User: A phenylalanine cradled by hydrophobic binder side chains marks this site on the target, a bacterial adenine-specific DNA methyltransferase.

The target sequence is: MPMTKSPLRYPGGKSQLSSYVEHLLKINDINNTYIEPFAGGFGVGLELLYSNSINNVVLNDLDPSIYSIWNYILNDTTHFLDLIKATPVTIEEWSRQKAIKNDNSVNEYSIEKAFASFFLNRTNISGIINGGPIGGKNQNSKYKIDCRFNKEKLIKKIKKISSYNSRIKLTNLDANDFILREIPKYDEKSTFIFFDPPYYKQGKNLYLSFVHADEHERLANNIIDLKDYKWITTYDVEEKILELYKPYVQSFTYRLRYSANKKKSAKEYIFANRNTKLESFEKVTLTKI

The starting minibinder is: MRLEDYTIEELVDYLYGDPSSLEFVSGLSDSELFEELKRLYDLFVTDAEMGERFVAYFDDEQEDEFMYALLRRIFDAYLDR

Co-folded model of the target and the binder:
Amino acid sequence: MPMTKSPLRYPGGKSQLSSYVEHLLKINDINNTYIEPFAGGFGVGLELLYSNSINNVVLNDLDPSIYSIWNYILNDTTHFLDLIKATPVTIEEWSRQKAIKNDNSVNEYSIEKAFASFFLNRTNISGIINGGPIGGKNQNSKYKIDCRFNKEKLIKKIKKISSYNSRIKLTNLDANDFILREIPKYDEKSTFIFFDPPYYKQGKNLYLSFVHADEHERLANNIIDLKDYKWITTYDVEEKILELYKPYVQSFTYRLRYSANKKKSAKEYIFANRNTKLESFEKVTLTKI
Amino acid sequence: MRLEDYTIEELVDYLYGDPSSLEFVSGLSDSELFEELKRLYDLFVTDAEMGERFVAYFDDEQEDEFMYALLRRIFDAYLDR
């Protein structure tokens, strides 16, 4: 079973596409720079680094929690690992870490908040920061709070990520600002960009906050304007999204099998710039729209 | 019957491709479906019994897939309401 190299639990991660993206790099003759403006768990980027398919990666995420976890993994690794080693994975500690996460007097980008976010990611149901702990507050379940927090495995993953530090650039920009200000710093002929925009943001409460339609349109216009860069964008199938991209780009659907039920698959859009070579490869079958 | 009364396997079948597989959702308006799916999401992330069922059924990667499938259905219902 394919295993993400990411230490984060992240719904919507595209680690299954790692071999496909590696193939796209090859057929597009790109080996220097790979960029994810919506990095999240960054499973694809890590696979490309570890396979030596790419020299450098750029990891951007607007979410302060995601950015800060990566920042301390990359730039203060020993301290972050010491926190993992020393911190008991118990319901009492979960309460302390949740309090730190929700404490507005603690700096949003501090190691204390980064670690609290990581702890909740590894101890909460589905990794949802505002959710409840695995096993419930009474820990009477067969599955305890630590069942997704294997310290040895997490330390090993983080040490490996840190050993690639000099090949990873980290930013904390809004994607539109990233496109306009950061992407132009990279050579068009040697750069590949994978956009995987989220449909939702976490709010303060338990409710989802959806990305507004005008934000999708603004983002699409900025992505489409990258006419000299090679890029792909993945989205869930949705008519309004297709209307934003189809007149300007190559448009396909593809399917990936669910790991929980290999007989079923998700159908998604993949859009690509006109200059970007795209083809079916292995388990990824493209159907032109 | 409510969405939490179905088995995880039945919810997987619904979320991963068979929109007609659950009797409860038959006849719901798009607005009603949105609210019911959101309620199910809230239960999965906060309720200990629902969390236990979830963790018992899935490993880490399968959890991410299921939660993303649920979020996509919520988003689709939101747009259609």

How is each mutant judged?

Model: Each is compared with the parent sequence, the best design up to that point. All structures and outcomes are computed, with nothing measured in a lab.

User: What does F34L do?

Model: Phe34, in the binder's second helix, rests against that phenylalanine, target Phe210. With leucine, predicted binding is much weaker, and no reliable complex emerges. The smaller side chain probably cannot replace the contact between aromatic rings.

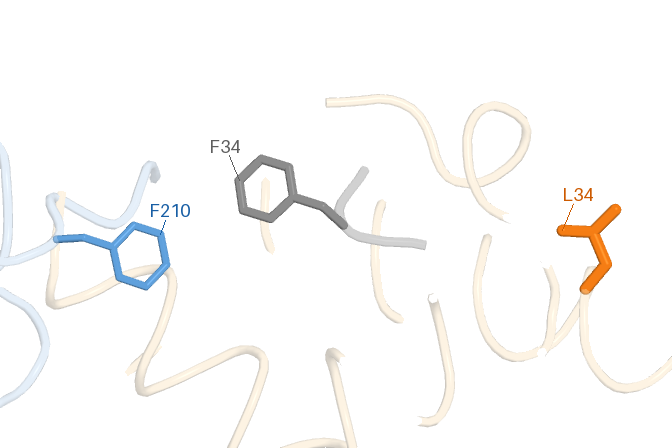
F34L is overlaid on the parent's pose beside target Phe210, with the old side chain gray, the new one orange and the target blue. Only one of the repeated predictions is pictured each time, with dashes for its possible hydrogen bonds; some don't hold up in repeat predictions, and the text doesn't count them.

User: What about A56E?

Model: Ala56, in the binder's third helix, lies against target Tyr143. The substitution is computed to be highly unfavorable, leaving the binder's placement uncertain. A spot that suits a methyl group may have no room for a long, charged side chain.

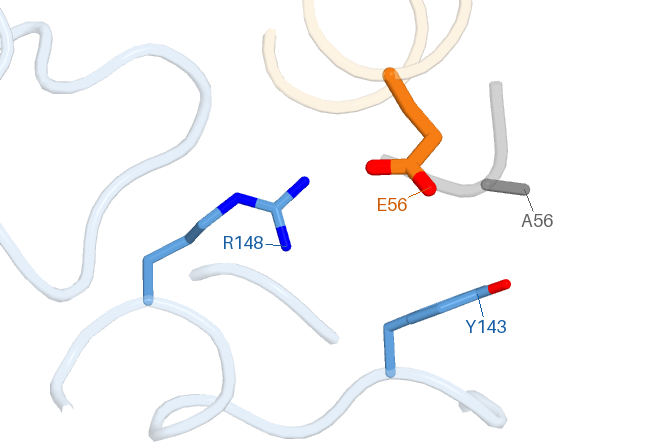
A56E is laid onto the parent's pose near target Tyr143 and Arg148.

User: How does L71F fare?

Model: Leu71, in the binder's fourth helix, contacts target Tyr200. This mutant comes out far behind in the prediction, with no dependable binding mode. Phenylalanine is still hydrophobic, so its bulk or rigid shape is the likely problem.

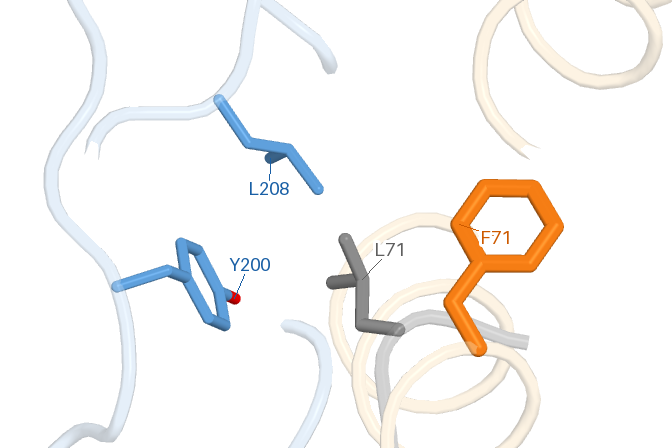
L71F is superimposed on the parent's pose with target Tyr200 and Leu208.

User: And F58Q?

Model: Phe58, in a binder loop, touches target Ala260, while its backbone hydrogen-bonds to target Arg148. Glutamine is predicted to be severely damaging, and the complex cannot be modelled with confidence. Since glutamine could make the same backbone bond, the ring probably matters for packing or for shaping the loop.

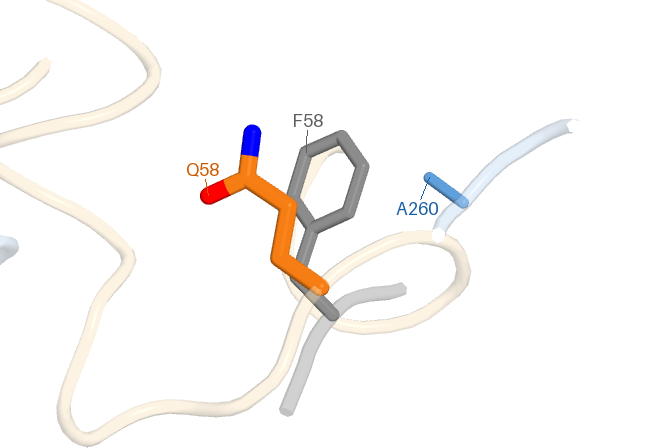
F58Q is overlaid on the parent's pose next to target Ala260.

User: What happens with L71V?

Model: This again replaces the binder leucine that meets target Tyr200. Predicted binding is far weaker, with no trustworthy pose. Valine may fall short of the target, and it suits helices less well. Together with L71F, this suggests the position needs leucine's particular size and shape.

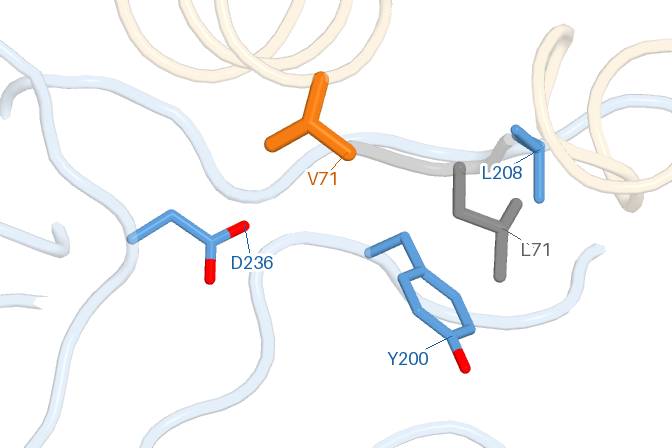
L71V is placed on the parent's pose among target Tyr200, Leu208 and Asp236.

User: What does D42Y do?

Model: Asp42, in the binder's second helix, only grazes target Leu206 and Tyr207. The substitution is computed to be favorable and joins the parent sequence. Tyr42 and binder Val45 now both pack against target Leu206, and binder Glu61 gains a hydrogen bond to the backbone of target Thr4. An aromatic ring probably suits this hydrophobic patch better than a carboxylate.

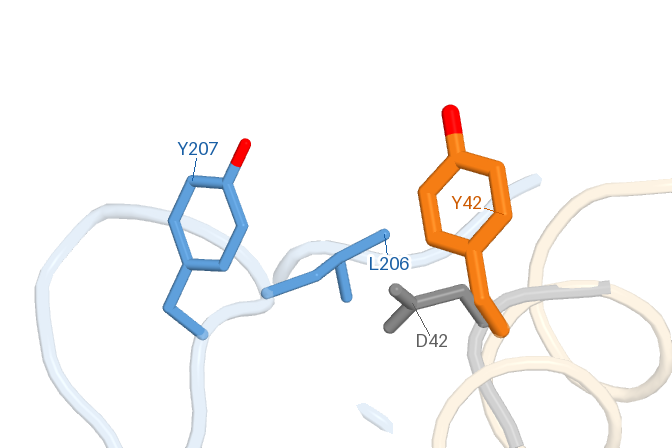
D42Y is shown with target Leu206 and Tyr207.

User: How about I74F?

Model: Ile74, in the binder's fourth helix, sits against target Phe210. The mutant falls far behind in the prediction and has no convincing placement. The hydrophobic cluster here may be too tightly fitted to take another ring.

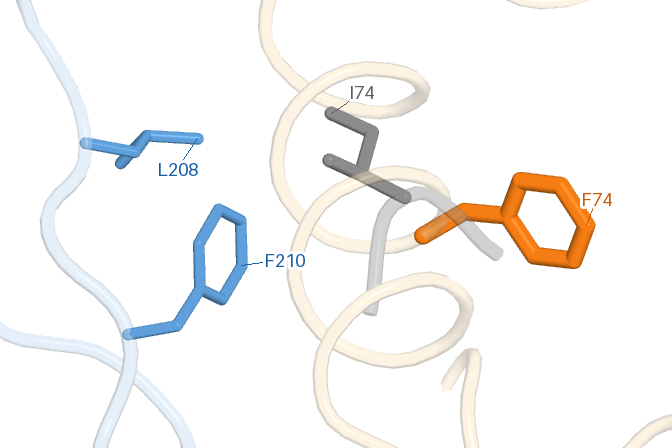
I74F is laid onto the parent's pose beside target Leu208 and Phe210.

User: What is the effect of D64S?

Model: Asp64, in the binder's fourth helix, contacts target Arg9, Tyr10 and Pro11 and hydrogen-bonds to the Tyr10 backbone. Serine is predicted to be very damaging, with no reliable complex to inspect. It likely lacks both the reach and the negative charge that suit this arginine-bearing loop.

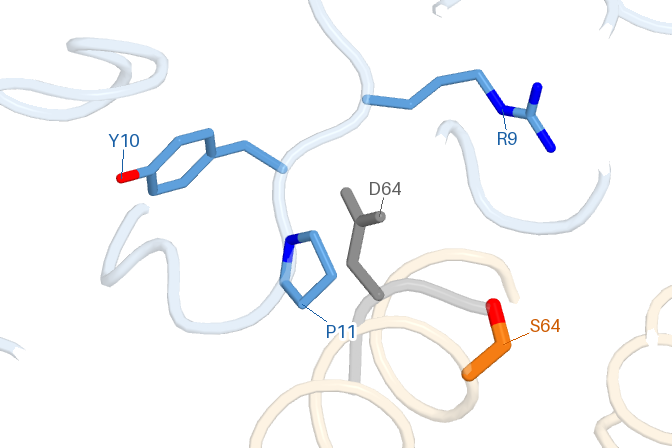
D64S is overlaid on the parent's pose with target Arg9, Tyr10 and Pro11.

User: And V12I?

Model: Val12, in the binder's first helix, brushes target Asn261. Isoleucine is predicted to be tolerated, with essentially no change, so the parent sequence keeps valine. Ile12 makes no consistent target contact. Contacts shift elsewhere, with binder Tyr68 hydrogen-bonding to target Lys14 instead of Asp236, for example, but position 12 itself seems peripheral.

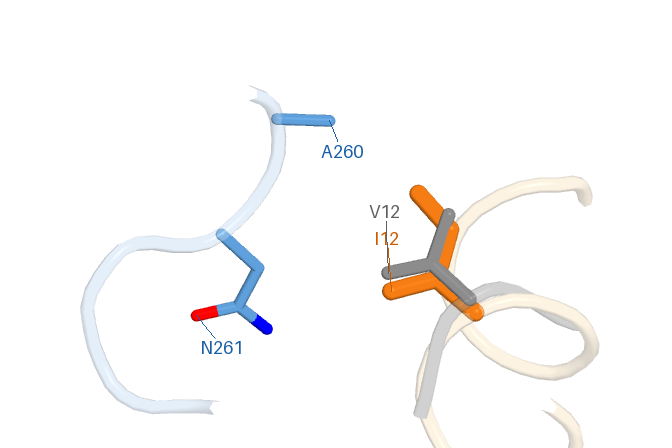
V12I is shown near target Ala260 and Asn261.

User: What does D60E do?

Model: Asp60, at the start of the binder's fourth helix, forms salt bridges with target Arg9, Arg122 and Arg148. Predicted binding is much stronger with glutamate, and the parent sequence now carries D60E alongside D42Y. Glu60 packs against Arg9 and keeps only the Arg122 bridge. Binder Tyr68 moves its hydrogen bond from target Asp236 to Glu268, and binder Asp76 approaches the like-charged Asp236. The extra methylene may let the helix sit more comfortably, but the contacts alone do not explain so large a gain.

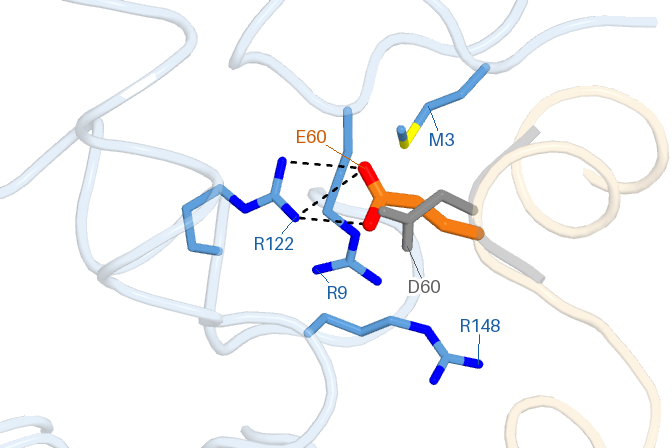
D60E is shown among target Met3, Arg9, Arg122 and Arg148.

User: How does Y68R fare?

Model: Tyr68, in the binder's fourth helix, lies against target Pro11, Gly12 and Tyr199 and hydrogen-bonds to target Glu268. The mutant comes out behind in the prediction. Arg68 forms a salt bridge with Glu268, but gives up the ring's packing and brings its positive charge close to target Lys14. Those costs apparently outweigh the new bridge.

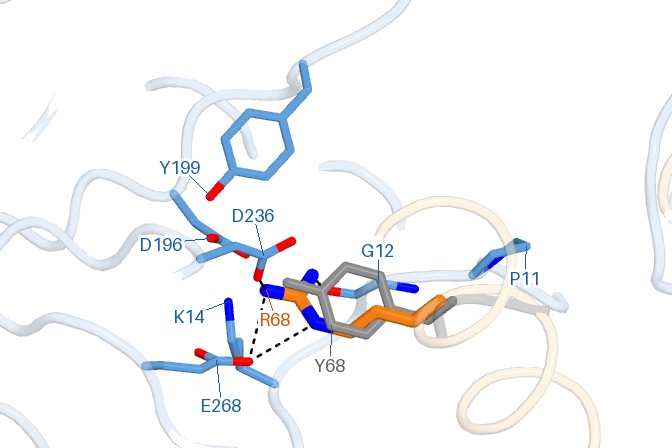
Y68R is shown with surrounding target residues, including Pro11, Gly12, Lys14, Tyr199 and Glu268.

User: What about D64E?

Model: Binder Asp64 still nestles against target Arg9, Tyr10 and Pro11. Lengthening it is computed to be unfavorable. Glu64 keeps the Arg9 and Tyr10 contacts, including the backbone hydrogen bond, but loses Pro11. Taken with D64S, this suggests that the charge helps and that aspartate's length fits the loop better.

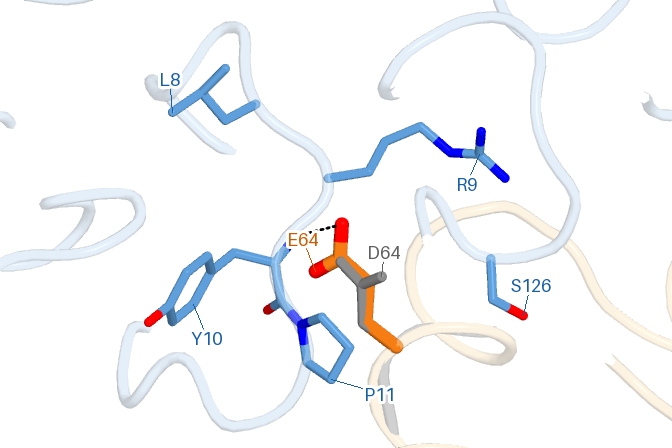
D64E is shown with target Leu8, Arg9, Tyr10, Pro11 and Ser126.

User: What happens with E63I?

Model: Glu63, in the binder's fourth helix, makes salt bridges with target Arg9 and Arg148. Isoleucine is predicted to be severely damaging, and the binder's position becomes uncertain. A hydrophobic side chain presumably deprives these arginines of an important countercharge.

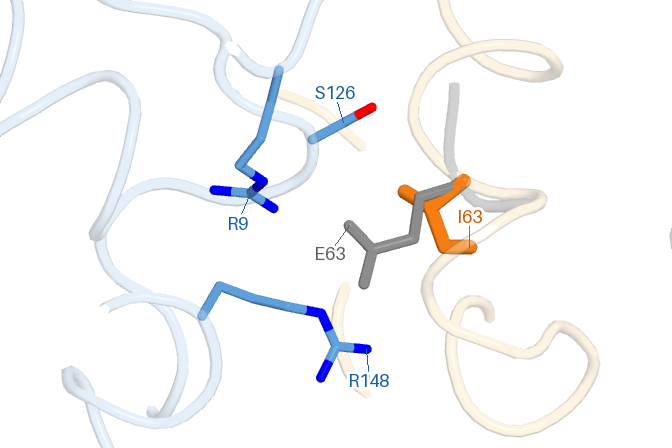
E63I is superimposed on the parent's pose near target Arg9, Ser126 and Arg148.

User: And F44I?

Model: Phe44, in the binder's second helix, makes only glancing contact with target Ile125. The mutant comes out about level in the prediction and is not carried forward. Ile44 touches Ile125 just as lightly, so despite some contact changes elsewhere, this position probably contributes little to the interface.

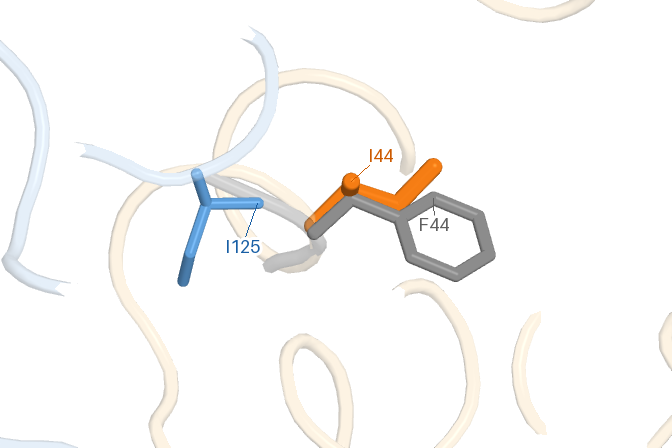
F44I is shown beside target Ile125.

User: What does F54L do?

Model: Phe54, in the binder's third helix, presses against target Ile125 and Ser126. Leucine is predicted to be advantageous and enters the parent sequence. Leu54 only skims those residues, while binder Glu63 now contacts Ser126 and hydrogen-bonds to its side chain and backbone. Some contacts disappear, including the hydrogen bond from binder Asp64 to target Tyr10. The smaller side chain may help indirectly, by making room for Glu63.

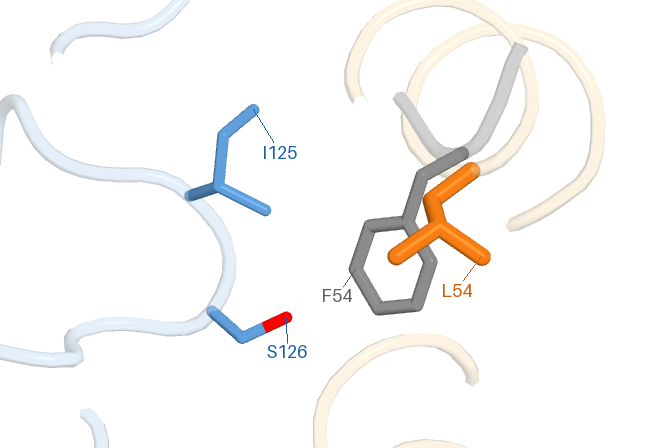
F54L is shown with target Ile125 and Ser126.

User: Which design is best overall?

Model: The one combining D42Y, F54L and D60E, which comes out far ahead of the start in the prediction and has a confidently modelled interface.

Its sequence is: MRLEDYTIEELVDYLYGDPSSLEFVSGLSDSELFEELKRLYYLFVTDAEMGERLVAYFDEEQEDEFMYALLRRIFDAYLDR

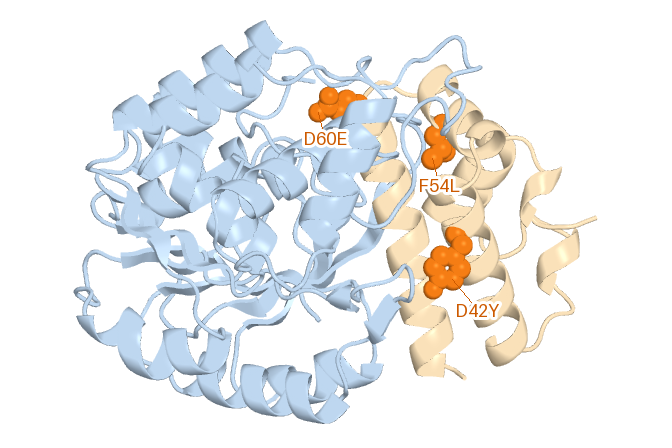
The whole final complex is shown with the target pale blue, the binder pale orange and the side chains changed by D42Y, F54L and D60E as orange spheres.

User: What does this target want from a binder?

Model: The predictions favor acidic side chains of the appropriate length facing target Arg9, Arg122 and Arg148: glutamate at binder positions 60 and 63, and aspartate at 64.

They also favor closely fitted hydrophobic packing. Binder Phe34 and Ile74 meet target Phe210, binder Leu71 meets target Tyr200, and binder Tyr42 covers target Leu206. Elsewhere on the binder, aromatic rings are preferred at 58 and 68, a small alanine at 56, and leucine over phenylalanine at 54. Positions 12 and 44 accept isoleucine without benefit.

The predictions argue against removing the acids at 63 and 64, resizing the hydrophobic residues at 34, 71 and 74, or replacing the packing side chains at 56, 58 and 68 with charged or strongly polar ones, even where a new salt bridge is within reach.